# Side-chain swaps in a minibinder against a methyltransferase

The target is a bacterial methylated-DNA--protein-cysteine methyltransferase.

Target sequence: MQVLKAPFGNLYIYADKDFLLAVSFRQIDAINAKVDDNHPILKQTTQQLDDYFSGNCRTFDLPLQPQGTQFQQQVWQQLQKIDYGTTANYGQVAAAIGNPKAVRAVGNANNKNPIVIVIPCHRVIGASGQLVGYGGGLPVKEWLLNHEQKYA

Starting binder sequence: SEEDRLFARYADRVWFDPGEEAMREVLRIDNPAFLRRLVENFEVGPRDARQEDRYRRAVARLREVEQ

None of these binders has been made or tested, so all structures and outcomes are computed predictions.

## R9H/F42L

Problem: If we make R9H/F42L in the starting binder, do we lose predicted affinity?

Solution: Yes, it falls sharply. The binder's Arg9 only grazes the target's Ser128 and Gln130, while Phe42, in helix 3, rests against the target's Arg104 and hydrogen-bonds to it through the backbone. The variant cannot be placed reliably, and neither swap can be singled out.

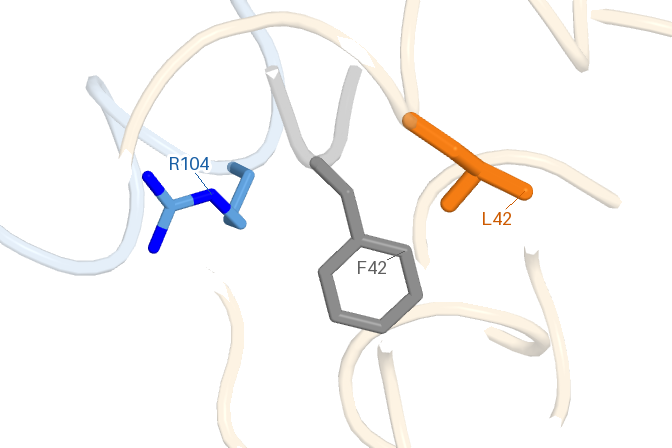
F42L beside the target's Arg104, with the old side chain gray, the new one orange and target residues blue. The close-ups each come from a single predicted structure, whose polar contacts are dashed; the text follows the consensus of the predictions, so the two can differ.

## F42M/R47H

Problem: Tag the predicted binding of the F42M/R47H variant as better, worse or a tie.

Solution: Far worse. The binder's Phe42 and loop residue Arg47 both touch the target's Arg104. Removing Arg47 might ease repulsion between like charges, yet the paired swaps leave no dependable model of the complex.

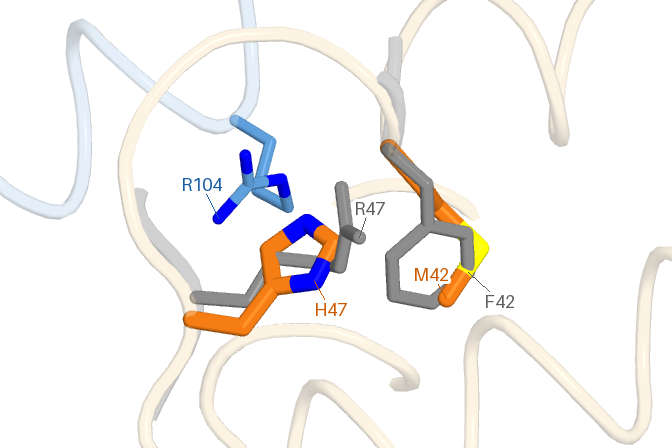
F42M/R47H near the target's Arg104, overlaid on the earlier pose.

## F42H

Problem: True or false: compared with the best design so far, F42H changes predicted binding very little.

Solution: False; it deteriorates greatly, and the binder's position becomes uncertain. Histidine keeps a ring but is smaller and more polar, so it probably makes a poorer surface for the target's Arg104.

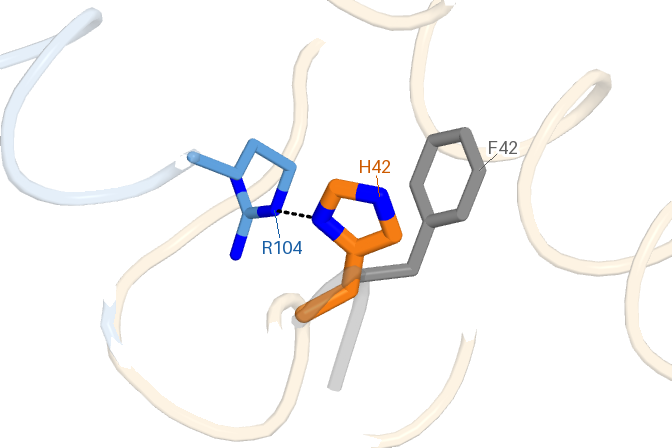
F42H beside the target's Arg104.

## N41Q

Problem: Does N41Q cost us predicted affinity?

Solution: Yes, affinity falls. Asn41, in binder helix 3, touches the target's Lys101 and Val103 and hydrogen-bonds to the Val103 backbone, while its own backbone bonds to Arg104. The variant has no trustworthy placement. Glutamine's extra carbon may carry the amide past its partner.

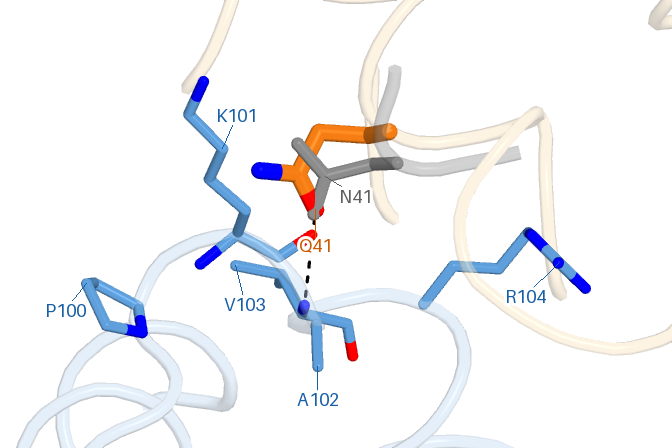
N41Q among target residues Pro100 to Arg104.

## V44N

Problem: Is the V44N variant predicted to be better, worse or tied?

Solution: Far worse. The binder's loop residue Val44 nestles against the target's Lys101 and Ala102, with its backbone bonded to Arg104. Polar asparagine probably cannot replace that branched, nonpolar bulk, and no reliable complex emerges.

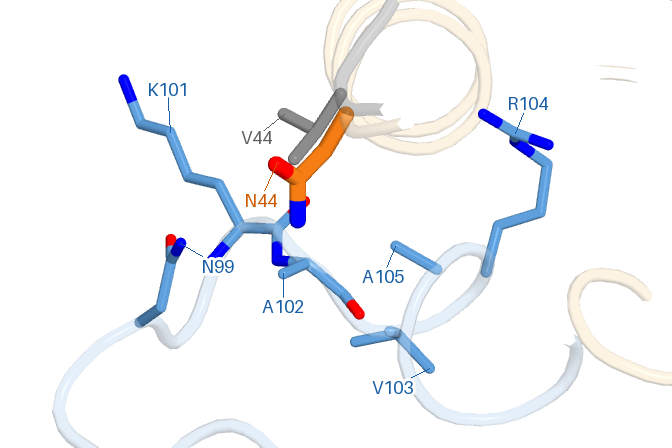
V44N near the target's Lys101, Ala102 and Arg104, overlaid on the earlier pose.

## W15L

Problem: True or false: W15L leaves predicted binding about the same.

Solution: False; it weakens greatly. Trp15, in binder helix 1, lies against the target's Val103 and Arg104, whereas the leucine variant finds no clear position. Leucine is nonpolar too, so the missing feature is probably the flat aromatic face.

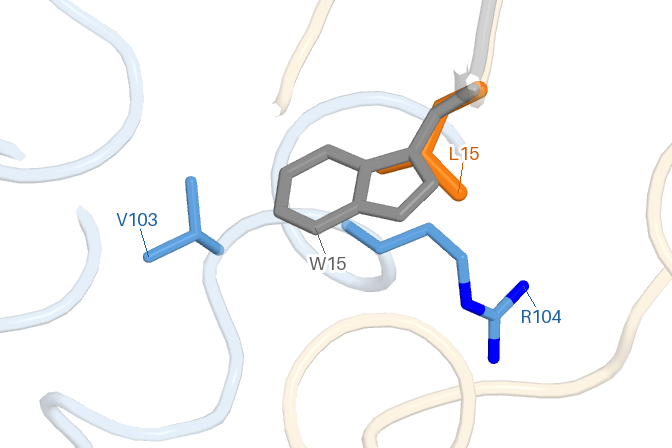
W15L by the target's Val103 and Arg104, overlaid on the earlier pose.

## P46E

Problem: If we make P46E, do we lose predicted affinity?

Solution: No, we gain it. The binder's loop keeps its backbone hydrogen bond from position 46 to the target's Arg104 and adds another to Asn108. Replacing proline may let the loop settle closer, and a negative charge may suit the nearby arginine. P46E is carried forward.

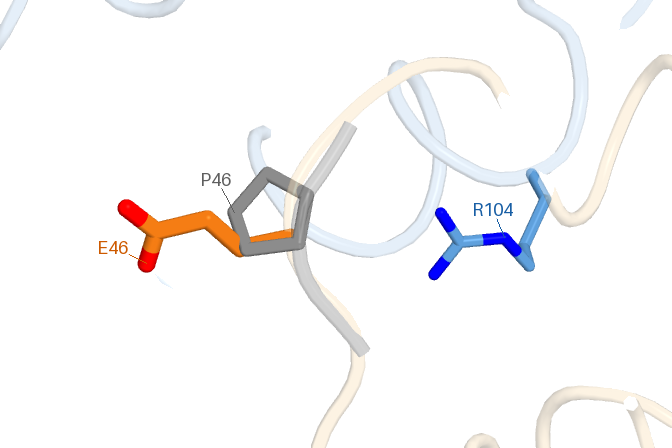
P46E beside the target's Arg104.

## F16Y

Problem: Tag the F16Y variant's predicted binding: better, worse or tie?

Solution: Worse. Phe16, in binder helix 1, contacts the target's Arg104, Gly107 and Val132. Tyrosine trades packing against Arg104 for Tyr90 and hydrogen-bonds to the backbone of Arg104 and Gly107. Those bonds may not repay the cost of stripping water from its hydroxyl.

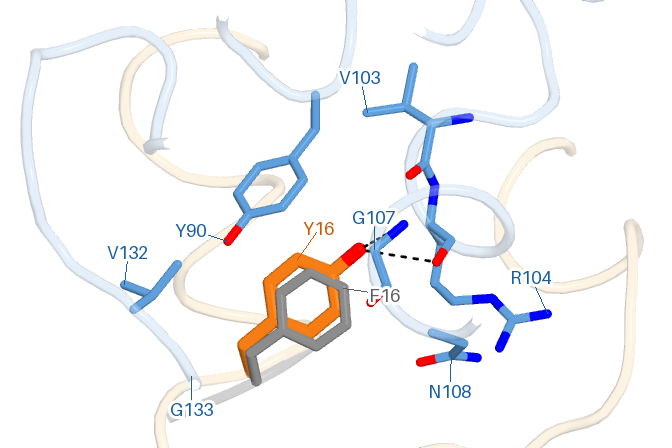
F16Y among the target's Tyr90, Arg104, Gly107 and Val132.

## D12Q/Q51L

Problem: True or false: D12Q/Q51L makes little difference to predicted binding.

Solution: False; it drops steeply. Asp12, in binder helix 1, touches the target's Tyr90 and Val132 and hydrogen-bonds to Gln130 and the Ala127 backbone. Gln51, in helix 4, bonds to the target's Arg104 and Asn108. The variant gives up a charge and a hydrogen-bonding side chain together and cannot be placed with confidence. Either loss could be responsible.

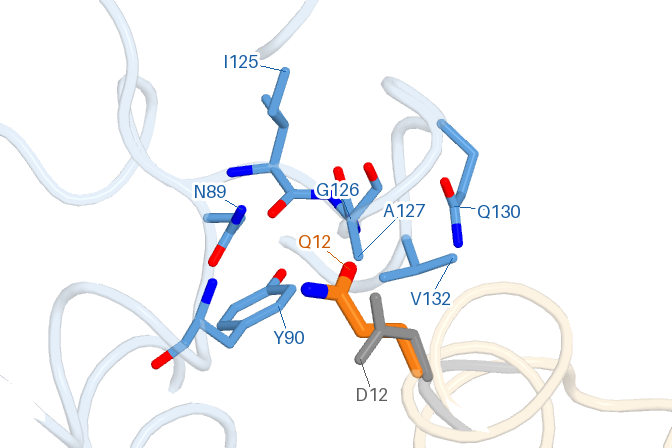
D12Q near the target's Tyr90, Ala127 and Gln130, overlaid on the earlier pose.

## F42M

Problem: If we add only F42M to the best design so far, does predicted affinity fall?

Solution: Yes, sharply, and the docking is unreliable. Flexible methionine fares poorly here, as histidine does, suggesting that the binder needs phenylalanine's rigid, nonpolar ring against the target's Arg104.

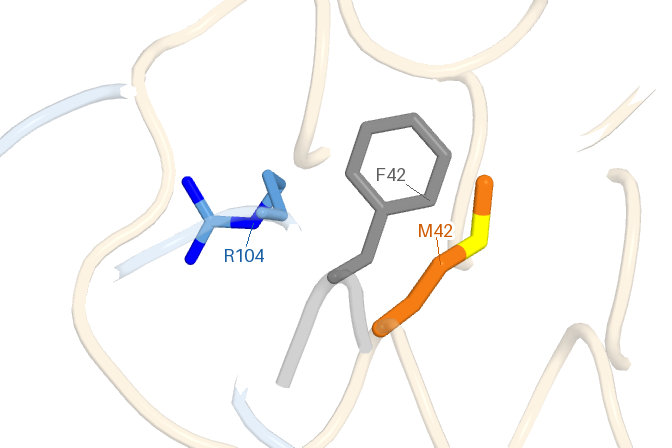
F42M beside the target's Arg104.

## G45A

Problem: Better, worse or tie: how is the G45A variant predicted to bind?

Solution: Far worse, with no credible placement. The binder's Gly45 hydrogen-bonds through its backbone to the target's Arg104. An added methyl group may crowd the site or disfavor a loop shape that glycine adopts easily.

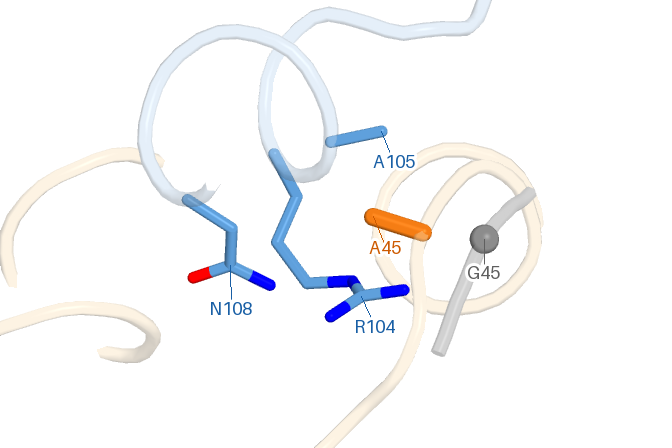
G45A near the target's Arg104, Ala105 and Asn108, overlaid on the earlier pose.

## R47M

Problem: True or false: R47M hardly alters predicted binding.

Solution: False; it deteriorates greatly. The binder's Arg47 touches the target's Arg104 despite their like charges, yet neutral methionine leaves the complex poorly defined. The contacts do not explain this.

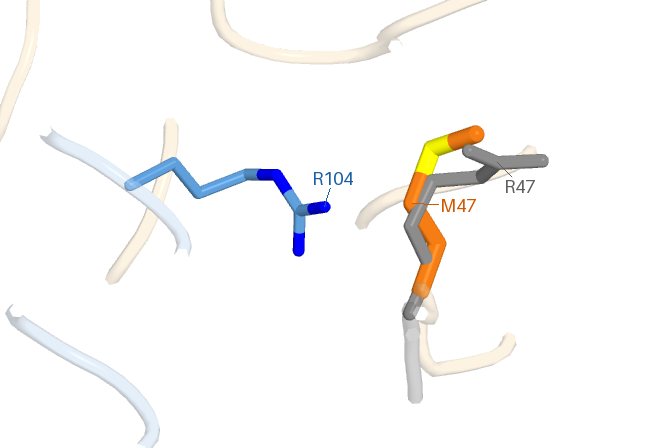
R47M beside the target's Arg104.

## Q51E

Problem: Do we lose predicted affinity by making Q51E?

Solution: No, we gain it. The binder's Gln51 hydrogen-bonds to the target's Arg104 and Asn108. Glutamate, nearly the same shape, keeps the Asn108 bond and forms a salt bridge with Arg104. That attraction apparently outweighs the loss of hydrogen bonds from the binder's Asp12 to Gln130 and from its Glu46 backbone to Asn108. Q51E is kept alongside P46E.

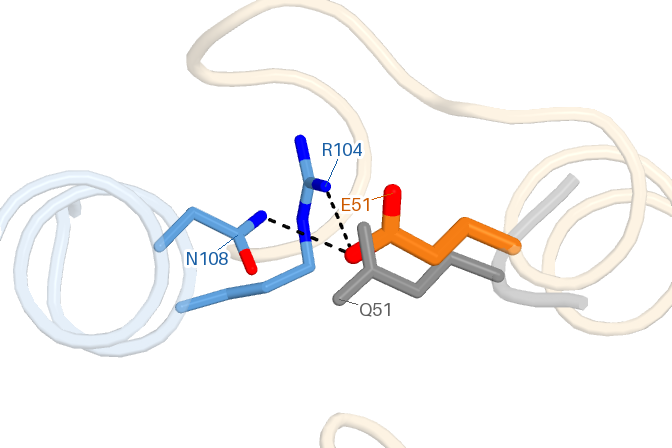
Q51E with the target's Arg104 and Asn108.

## D12E/W15F

Problem: Tag the D12E/W15F variant as better, worse or a tie in predicted binding.

Solution: Far better. Like Asp12, the binder's Glu12 touches the target's Tyr90 and bonds to the Ala127 backbone, but the longer side chain also reaches Gly126 and restores the Gln130 hydrogen bond. Phe15 keeps an aromatic face against the target's Val103 and Arg104.

Elsewhere, the binder's Ala8 loses its backbone bond to Ser128, Asn41 its packing with Val103, and Arg47 its packing with Arg104. The gain cannot be assigned to either swap alone, and both are carried forward.

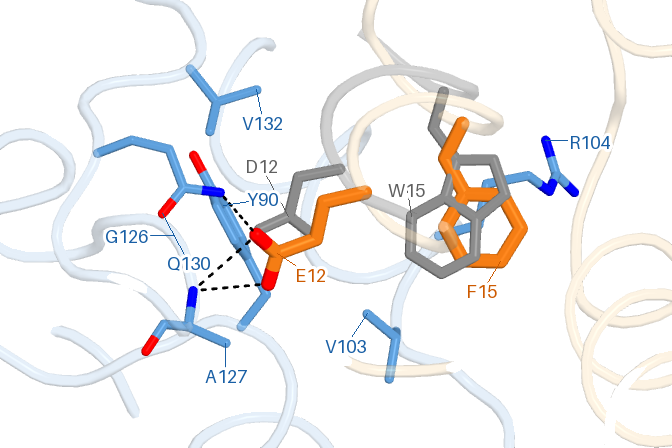
D12E/W15F with the target's Tyr90, Val103, Arg104, Ala127 and Gln130.

## E12W

Problem: True or false: against the best design so far, E12W changes predicted binding very little.

Solution: False; it declines steeply. Tryptophan touches only the target's Val132, giving up glutamate's hydrogen bonds and its contacts with Tyr90 and Gly126. The binder's Phe15, Phe16 and Glu51 also lose packing, suggesting that the bulky ring shifts the wider interface.

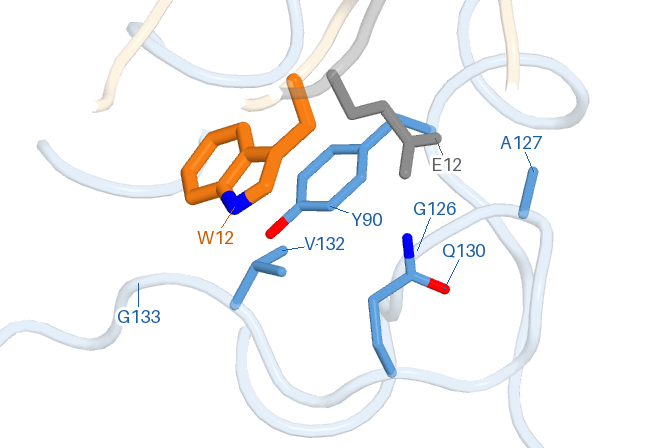
E12W near the target's Tyr90, Ala127, Gln130 and Val132.

## F15R

Problem: If we make F15R, does predicted affinity suffer?

Solution: Yes, badly, and the binder has no dependable position. The swap removes the ring from the target's Val103 and Arg104, probably spoiling the packing while bringing like charges together.

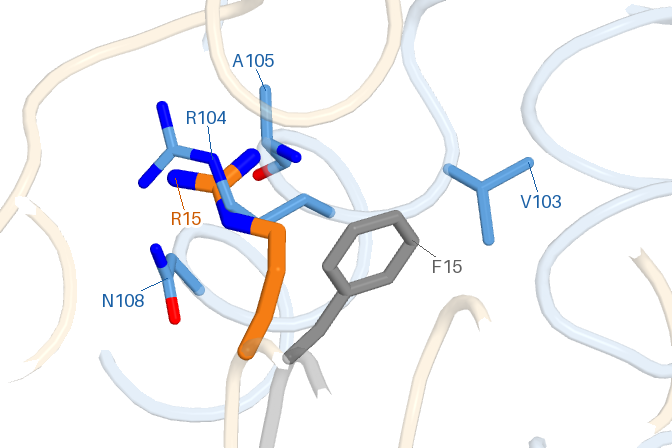
F15R by the target's Val103 and Arg104, overlaid on the earlier pose.

## E40K

Problem: Which tag fits the E40K variant's predicted binding: better, worse or tie?

Solution: Far worse. Position 40, in binder helix 3, touches the target's Lys101 before and after, so packing alone does not explain the drop. Charge reversal next to that lysine is a plausible cause.

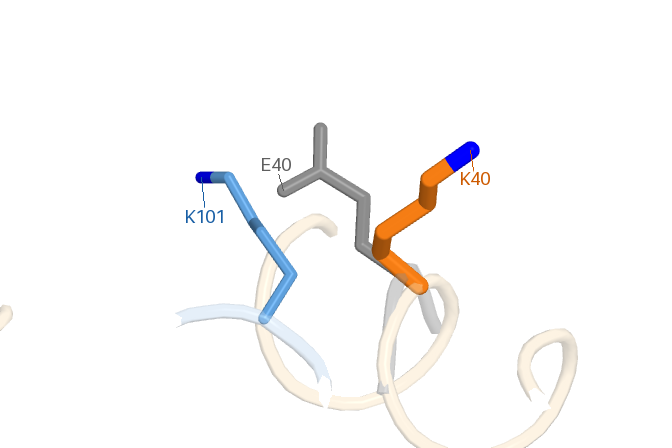
E40K beside the target's Lys101.

## E12Q

Problem: True or false: E12Q has little effect on predicted binding.

Solution: False; binding deteriorates. The binder's Gln12 still touches the target's Tyr90 and Gly126 but no longer hydrogen-bonds to Gln130 or the Ala127 backbone. Since the shape barely changes, the charged carboxylate appears to be what matters.

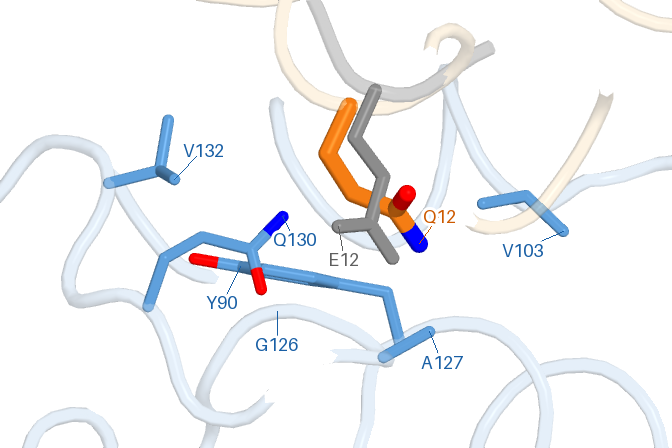
E12Q near the target's Tyr90, Gly126, Ala127 and Gln130.

## V44A

Problem: If we make V44A, do we lose predicted affinity?

Solution: Yes, it falls sharply. Alanine keeps valine's contacts with the target's Lys101, Ala102 and Arg104, but the binder's Phe7, Glu12 and Glu40 lose their packing with Val103, Tyr90 and Lys101, respectively. Valine's nonpolar bulk may help seat the whole binder.

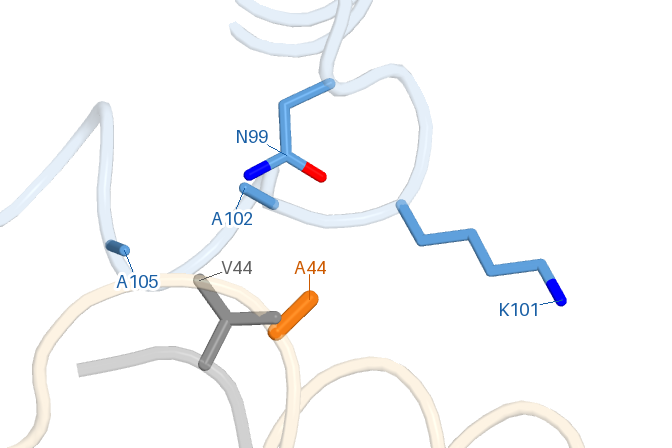
V44A by the target's Asn99, Lys101, Ala102 and Ala105.

## The resulting design

The best design overall carries D12E/W15F/P46E/Q51E. It is predicted to bind far better than the starting binder, with a confidently modelled interface.

Final sequence: SEEDRLFARYAERVFFDPGEEAMREVLRIDNPAFLRRLVENFEVGERDAREEDRYRRAVARLREVEQ

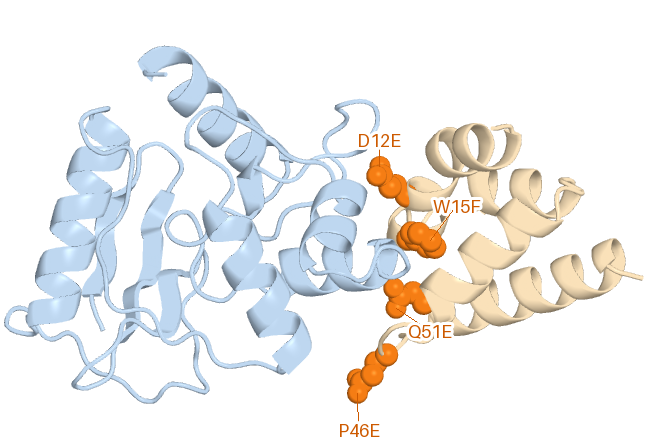
The whole final complex, with the target pale blue, the binder pale orange and side chains that differ from the start as orange spheres.

## What this target wants from a binder

The predictions favor a binder that surrounds the target's Arg104. Backbone hydrogen bonds come from binder positions 41, 42 and 44 to 46, aromatic rings from Phe15, Phe16 and Phe42, and a salt bridge from Glu51. In the loop, the models prefer branched, nonpolar Val44, glycine at 45 and glutamate over proline at 46. They also favor keeping Arg47, for unclear reasons.

Around that center, the predictions favor a carboxylate at binder position 12, facing the target's Gln130 and Ala127 backbone, and the short amide of Asn41 along the target's backbone. The binder's Glu40 sits beside the target's Lys101, and its Phe7, which no variant alters, rests on Val103.

The predictions argue against positive charge at binder positions 15 and 40, a neutral amide or bulky ring at 12, and an added hydroxyl at 16. They also disfavor losing the ring at 15, replacing the phenylalanine at 42, putting a smaller or polar side chain at 44, and adding a methyl group at 45.